A tyrosine set in a β-strand, offering both an aromatic ring and a hydroxyl group, is the landmark of this site on FlhE, a flagellar protein of Enterobacterales. The starting design is a 78-residue helical minibinder that lays its first and third helices against the target's strands and loops.

Target sequence: MILPKLTAISLLLSPLLACAASGGGWNGYSVGGTLHMGKQELVSRPLQPNLPPHGRIHRIAWQITLLRPQPAGLKIKLCSQQRCLPLSSLSGRLEVHNTFLARGPFYFVYYVGTPGRLSNPMTVVKNELSITYKFE

Starting binder: QDFYSDNSQSDADRFVQALIDLLERIAALGIPREQAFRLLAEFIDLARRQLSSAQDRRQFRQDAEYLRRLLADYYRSQ

Predicted starting complex, target first:
Amino acid sequence: MILPKLTAISLLLSPLLACAASGGGWNGYSVGGTLHMGKQELVSRPLQPNLPPHGRIHRIAWQITLLRPQPAGLKIKLCSQQRCLPLSSLSGRLEVHNTFLARGPFYFVYYVGTPGRLSNPMTVVKNELSITYKFE
Amino acid sequence: QDFYSDNSQSDADRFVQALIDLLERIAALGIPREQAFRLLAEFIDLARRQLSSAQDRRQFRQDAEYLRRLLADYYRSQ
Repeated sequence: MILPKLTAISLLLSPLLACAASGGGWNGYSVGGTLHMGKQELVSRPLQPNLPPHGRIHRIAWQITLLRPQPAGLKIKLCSQQRCLPLSSLSGRLEVHNTFLARGPFYFVYYVGTPGRLSNPMTVVKNELSITYKFE
Repeated sequence: QDFYSDNSQSDADRFVQALIDLLERIAALGIPREQAFRLLAEFIDLARRQLSSAQDRRQFRQDAEYLRRLLADYYRSQ
């Protein structure tokens, strides 16, 4: 009754319970900035969790809050570790696989291709990011 | 620690997010510049009285000043 078979099965299942926690998520925000000039980038403060998770991103959700309507030709990217994912809107959700490590840091990059001073500068008040990730 | 839990959010973070919401509402309602800065100053004063730790007060002061500058830029560009 105390045979290693039953104890070994219980001990072997303990690592499987750790693997059953298939992933997690984190969210964060940063205060923004003002884009005054075309052909220049506005870069957000980095977003990252205090305790970096182990895993790779499964899904992202983002929300960018402006104080004025977005300028025509606005290009938005989400970047981490020298890789960037273009975003087509001020808010949305995407499934992304193996693009980024979940630990971040992440940051938004804003750009308008029109040269010179923007007649309607873009004021980003908040950059918000939520991610989900899977272990290994 | 985990951003996906509301319990991980500091008091300074809560006040910064509330200040961001105030700026968004100020812009949406077309609040005149003078009134907007009065509202901002009143909120900042309230938040400073509520924050007990030196770390939270320092974080909030830095972010609030950044947001104040952002609002000034917003009105300067109109």

The structures and every verdict on binding come from a computer model's assessment of the interface, not from measurement. Each design is made from, and compared with, the best one so far, called the template. Substitutions are always in the binder.

## Design 1

Problem: In helix 3, Leu70 rests on target Gly33, and Asp73 grazes target Thr34 and His36. What do L70M and D73G do?

Solution: The design underperforms in silico. Met70 spreads over target Gly32, Gly33 and Thr123 to Val125, while Gly73 makes no lasting contact. Glycine may loosen the helix enough to outweigh the wider packing.

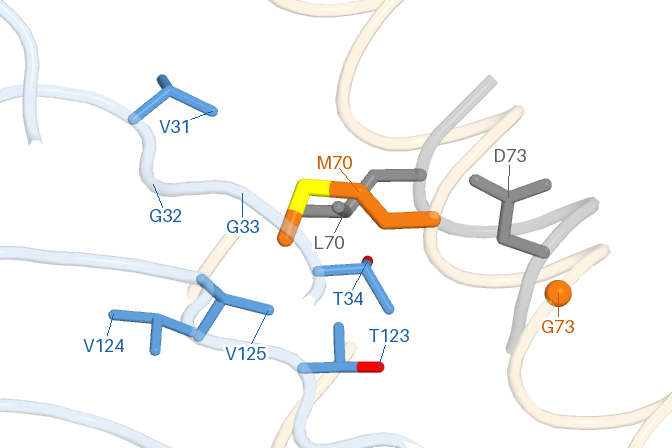
L70M and D73G near target Gly33, Thr34 and Val125, with old side chains gray, new ones orange and target residues blue. Each close-up shows one of several predicted models, with close polar atoms joined by dashes; some don't hold up in repeat predictions, and the text doesn't count them.

## Design 2

Problem: Tyr4, in the binder's opening loop, touches target Gly25, and Gln17 in helix 1 lies against target Tyr29. How do Y4F and Q17R fare?

Solution: The design ranks higher and becomes the template. The pose shifts, placing Phe4 on target Ala61, Trp62, Gln63 and Glu128. Arg17 stays on Tyr29 and forms a salt bridge with Glu128, despite the like charge of target Lys126 nearby. Either the ring packing or the charge pair could be responsible.

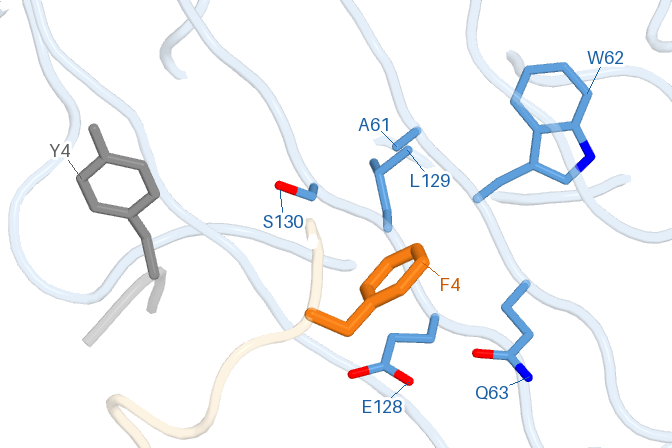
Y4F beside target Ala61, Trp62, Gln63 and Glu128, with the old binder laid onto the new pose.

## Design 3

Problem: Arg17 pairs with target Glu128 and touches Tyr29, while Asp73 skims the target's Thr34 loop. What follows from R17N and D73S?

Solution: The predicted effect is negative. Asn17 hydrogen-bonds to target Lys126 but gives up the salt bridge and ring contact, the likely cost of a short, neutral side chain. Ser73 remains peripheral.

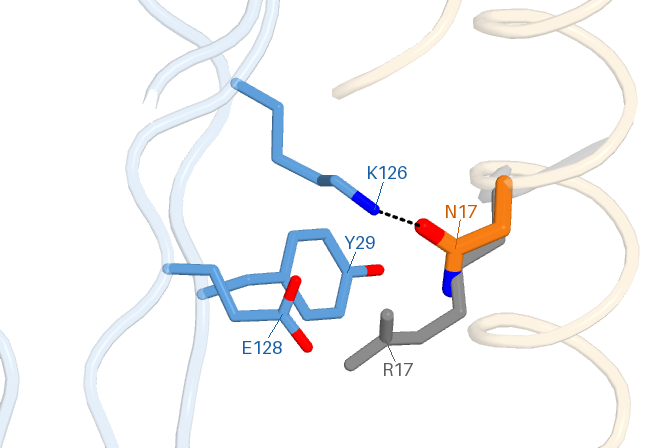
R17N among target Tyr29, Lys126 and Glu128.

## Design 4

Problem: Ile20 in helix 1 contacts target Val125 and Lys126, and Leu70 contacts target Gly33 and Val125. What happens with I20R and L70S?

Solution: The design ranks far lower, and the model cannot place it reliably. Both substitutions put polar groups where nonpolar ones meet Val125, plausibly undoing a hydrophobic patch.

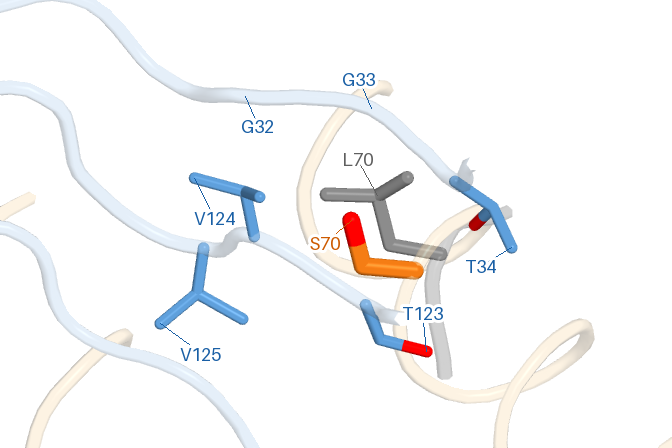
L70S near target Gly33 and Val125, with the variant laid onto the earlier pose.

## Design 5

Problem: Asp13 in helix 1 hydrogen-bonds to target Tyr29. Tyr74 in helix 3 lies on target Leu67 and Arg68, with a backbone hydrogen bond to the latter. How do D13Q and Y74D compare?

Solution: They are predicted to weaken binding greatly. Gln13 touches Tyr29 without the hydrogen bond. Asp74 gains a salt bridge with Arg68, which apparently cannot make up for the lost hydrogen bonds and aromatic surface.

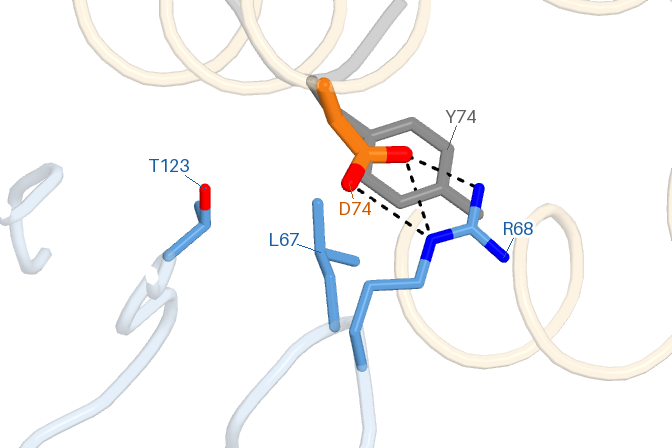
Y74D beside target Leu67 and Arg68.

## Design 6

Problem: In helix 3, Asp63 touches target Val31 and pairs with target Arg45. Tyr66 covers Val31 and Gly32 and bonds to that glycine's backbone. What do D63F and Y66W bring?

Solution: The design underperforms badly in silico, with no dependable pose. Two enlarged side chains a turn apart may crowd Val31, and the charge partner for Arg45 is gone.

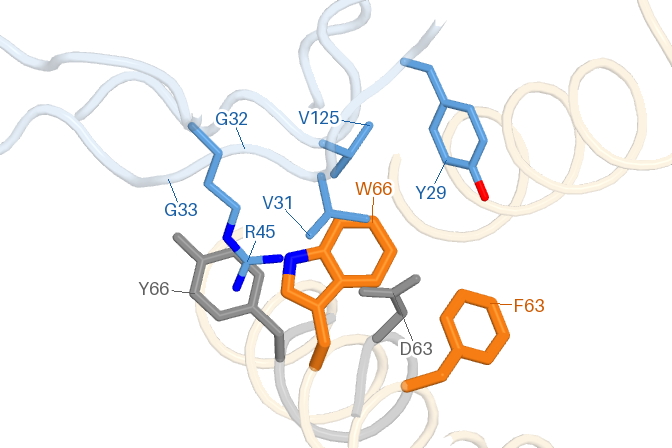
Y66W and D63F near target Val31, Gly32 and Arg45, with the variant laid onto the earlier pose.

## Design 7

Problem: Ala27 in helix 1 meets target Leu67, and Leu70 sits on target Gly33 and Val125. Where do A27V and L70Y lead?

Solution: The predicted effect is strongly negative, and the binder's placement is uncertain. A tyrosine may not fit so close to the target backbone, though valine, a poorer helix former than alanine, could contribute.

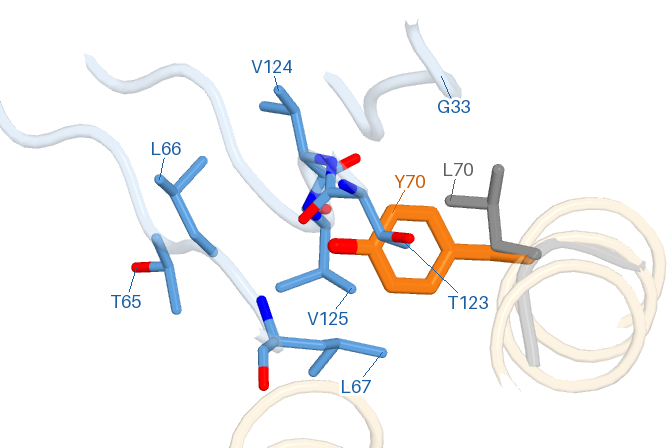
L70Y near target Gly33, Thr123 and Val125, with the variant laid onto the earlier pose.

## Design 8

Problem: Phe3, in the opening loop, leans on target Arg59, Ala61 and Arg93, with a backbone hydrogen bond to Ser130. Val16 in helix 1 touches target Tyr29. What comes of F3A and V16F?

Solution: The design ranks far lower and has no trustworthy pose. Ala3 offers less surface and Phe16 may crowd Tyr29, but their effects cannot be separated.

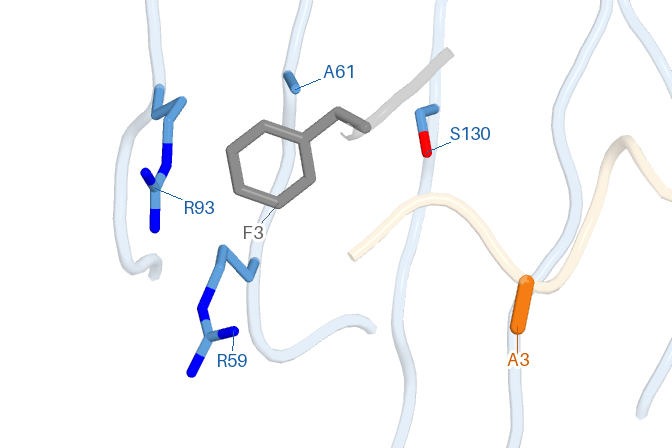
F3A near target Arg59, Ala61 and Arg93, with the variant laid onto the earlier pose.

## Design 9

Problem: Ile20 and Leu70 meet target Val125 from different helices. What is the effect of I20W and L70Y?

Solution: Binding is predicted to weaken sharply, and no convincing complex emerges. Both rings are largely nonpolar, so the trouble is probably their size and rigid shape.

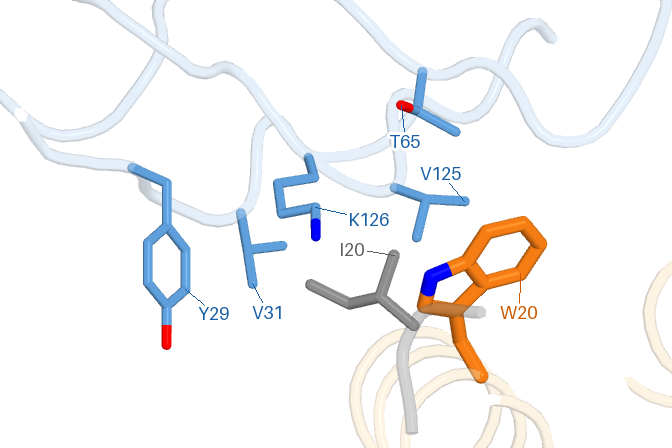
I20W among target Tyr29, Val31, Val125 and Lys126.

## Design 10

Problem: Leu23 in helix 1 brushes target Leu67 and Val125. Ser77, ending helix 3, hydrogen-bonds to target Arg68 and touches Pro121. How do L23V and S77T perform?

Solution: The design outperforms the template in silico and replaces it. Val23 settles against target Leu67, while Thr77 keeps serine's contacts and adds a backbone hydrogen bond to Arg68. A closer fit at this end may be the reason, even though binder Tyr66 lets go of target Gly32.

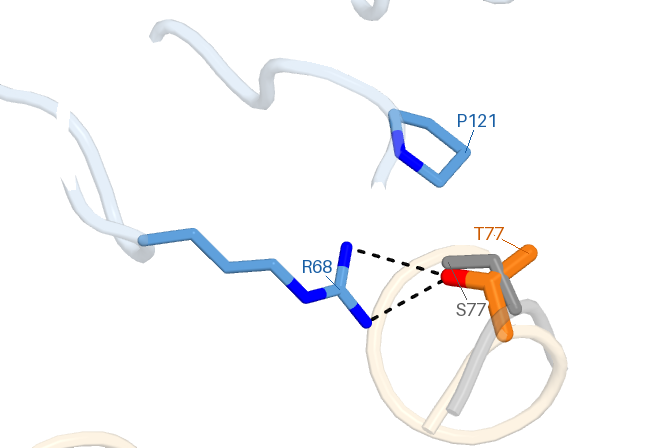
S77T beside target Arg68 and Pro121.

## Design 11

Problem: Ile20 now touches target Tyr29, Val31, Val125 and Lys126, whereas Gln62 in helix 3 has no regular partner on the target. What do I20M and Q62R change?

Solution: The predicted effect is positive, and both are carried forward. Met20 has the same neighbours and Arg62 stays off the interface, so the contacts do not explain the gain. Flexible methionine may simply fill the space better.

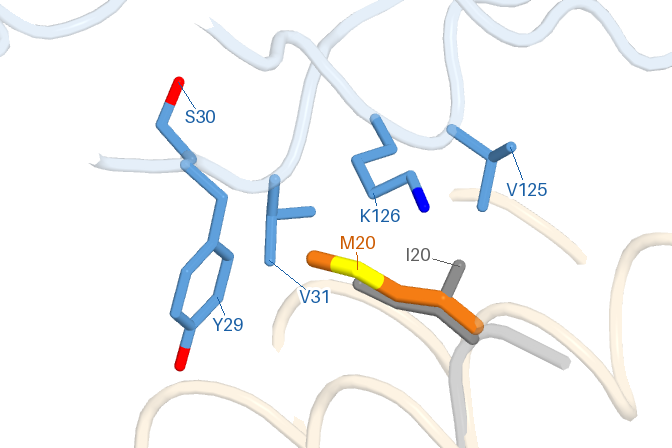
I20M among target Tyr29, Val31, Val125 and Lys126.

## Design 12

Problem: Glu24 in helix 1 rests on target Thr65, and the terminal Gln78 just reaches target Arg68. What results from E24L and Q78L?

Solution: The pair is predicted to strengthen binding, giving a new template. Leu24 spans target Thr65 and Leu67, a surface that probably suits a hydrocarbon better than a carboxylate. Leu78 stays marginal, though it may contribute. The gain comes even as binder Asp63 loses its salt bridge with target Arg45.

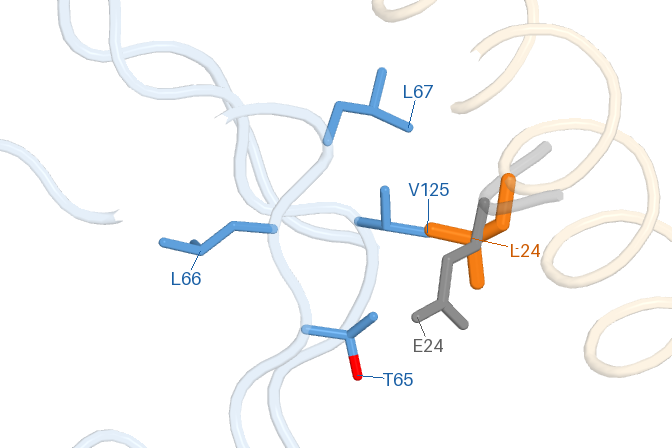
E24L beside target Thr65 and Leu67.

## Design 13

Problem: Phe3 lies on target Ala61 and Arg93, and Asp63 on target Val31. How do F3D and D63Y turn out?

Solution: The design ranks lower. Asp3 forms a salt bridge with Arg93, and Tyr63 covers target Tyr29 to Val31 and bonds to the Tyr29 backbone. However, binder Met20 loses Val31, suggesting that the new ring intrudes on existing packing.

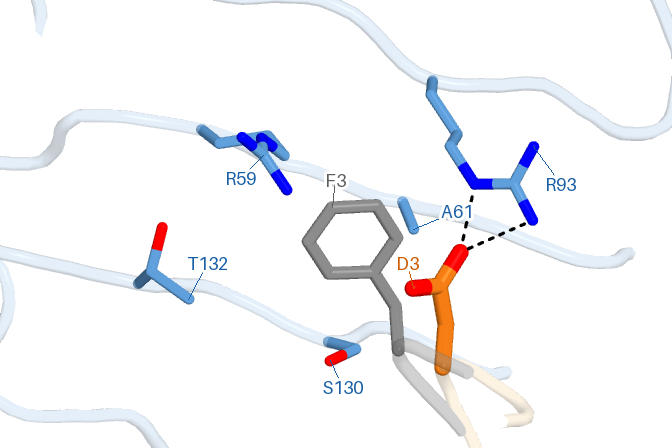
F3D near target Arg59, Ala61 and Arg93.

## Design 14

Problem: Phe3 contacts target Ala61, Arg93 and Ser130, while Phe4 spans the target strands at Ala61 to Gln63 and Glu128 to Ser130. What do F3Q and F4Y do?

Solution: The design ranks about level, and the template stays. The pose shifts and neither new residue holds a lasting contact. This suggests that the helices can sustain the predicted interface without these loop contacts.

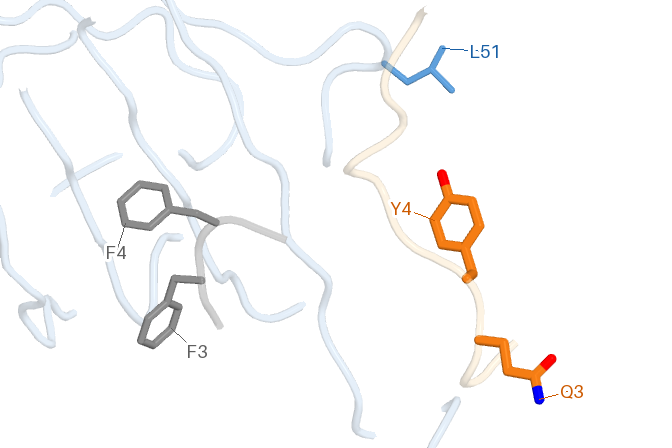
F4Y and F3Q with target Leu51, the old binder laid onto the new pose.

## Design 15

Problem: Phe3 rests on target Ala61 and Arg93, and Asp13 hydrogen-bonds to target Tyr29. What follows from F3L and D13Y?

Solution: The design underperforms in silico. In a shifted pose, Leu3 leaves the target and Phe4 loses much of its packing. Tyr13 touches Tyr29 without a hydrogen bond, although binder Asp63 supplies one. Since design 14 tolerates losing the loop contacts, position 13 is the likelier cause.

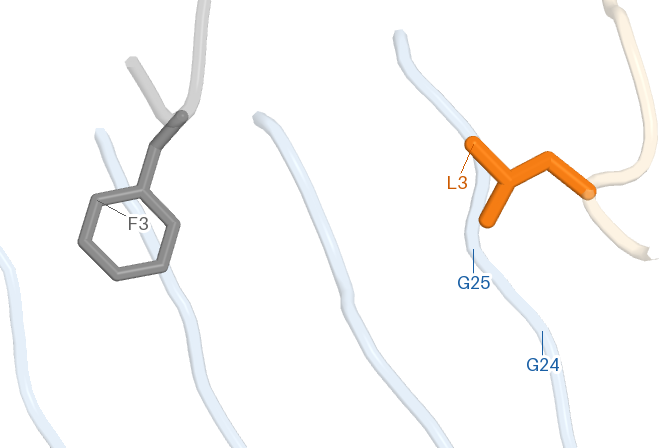
F3L near target Gly24 and Gly25, with the old binder laid onto the new pose.

## Design 16

Problem: Asp13 bonds to target Tyr29, while Tyr66 now lies on target Val31 and Arg45 and hydrogen-bonds to the arginine. How do D13W and Y66E fare?

Solution: The predicted effect is strongly negative. Glu66 and Asp63 both pair with Arg45, but Trp13 makes no hydrogen bond to Tyr29, Arg17 loses target Glu128, and Met20 loses Tyr29. The new salt bridges seem poor compensation for a disturbed helix 1 and a missing ring at 66.

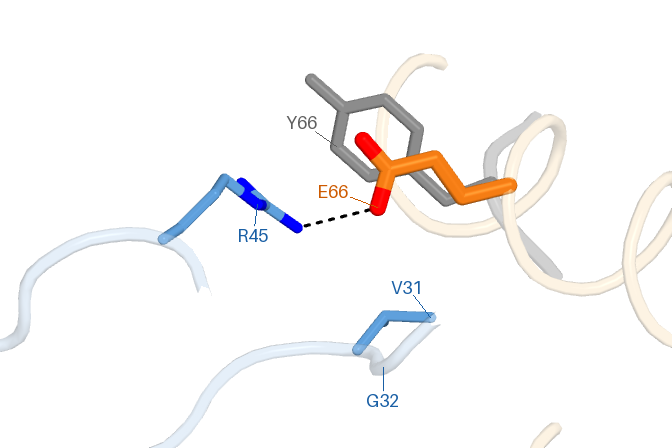
Y66E near target Val31, Gly32 and Arg45.

## Design 17

Problem: Met20 sits among target Tyr29, Val31, Val125 and Lys126, and Leu70 covers target Gly32, Gly33 and Thr123. What happens with M20Y and L70Y?

Solution: The design ranks far lower, without a reliable pose. Crowding is the likely reason. Every design with Tyr70 behaves this way, although each carries a second substitution.

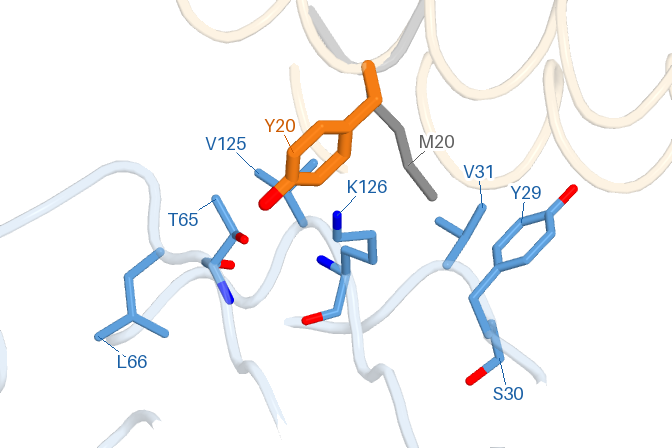
M20Y near target Tyr29, Val31 and Val125, with the variant laid onto the earlier pose.

## What the target asks of a binder

The best overall is design 12, which carries Y4F, Q17R, I20M, L23V, E24L, Q62R, S77T and Q78L. It ranks far higher than the start, and its interface is predicted with confidence.

Final binder: QDFFSDNSQSDADRFVRALMDLVLRIAALGIPREQAFRLLAEFIDLARRQLSSAQDRRQFRRDAEYLRRLLADYYRTL

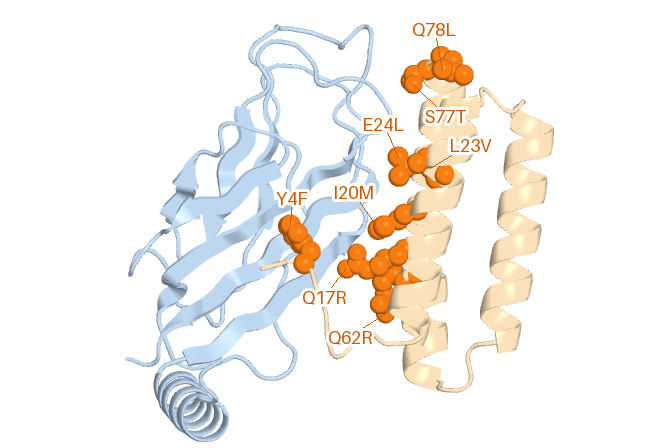
The final complex, with the target pale blue, the binder pale orange and side chains that differ from the start as orange spheres.

Because substitutions come in pairs, preferences at single positions are inferences. Around target Tyr29, the predictions favor a short hydrogen-bond acceptor at binder position 13, a compact valine at 16, and an arginine at 17 that reaches target Glu128. For the patch formed by target Val31, Thr65, Leu67 and Val125, they favor aliphatic side chains: methionine at 20, valine at 23 and leucine at 24.

Along helix 3, the favored arrangement has Asp63 and Tyr66 by target Val31, Leu70 on the target's glycine loop, and Tyr74 and Thr77 against target Arg68. Phenylalanines at 3 and 4 add contacts but appear dispensable.

The predictions discourage aromatic rings at 20, 63 and 70, arginine at 20 together with serine at 70, and larger replacements for Asp13. They also discourage trading the tyrosines at 66 and 74 for acids, even when a salt bridge forms.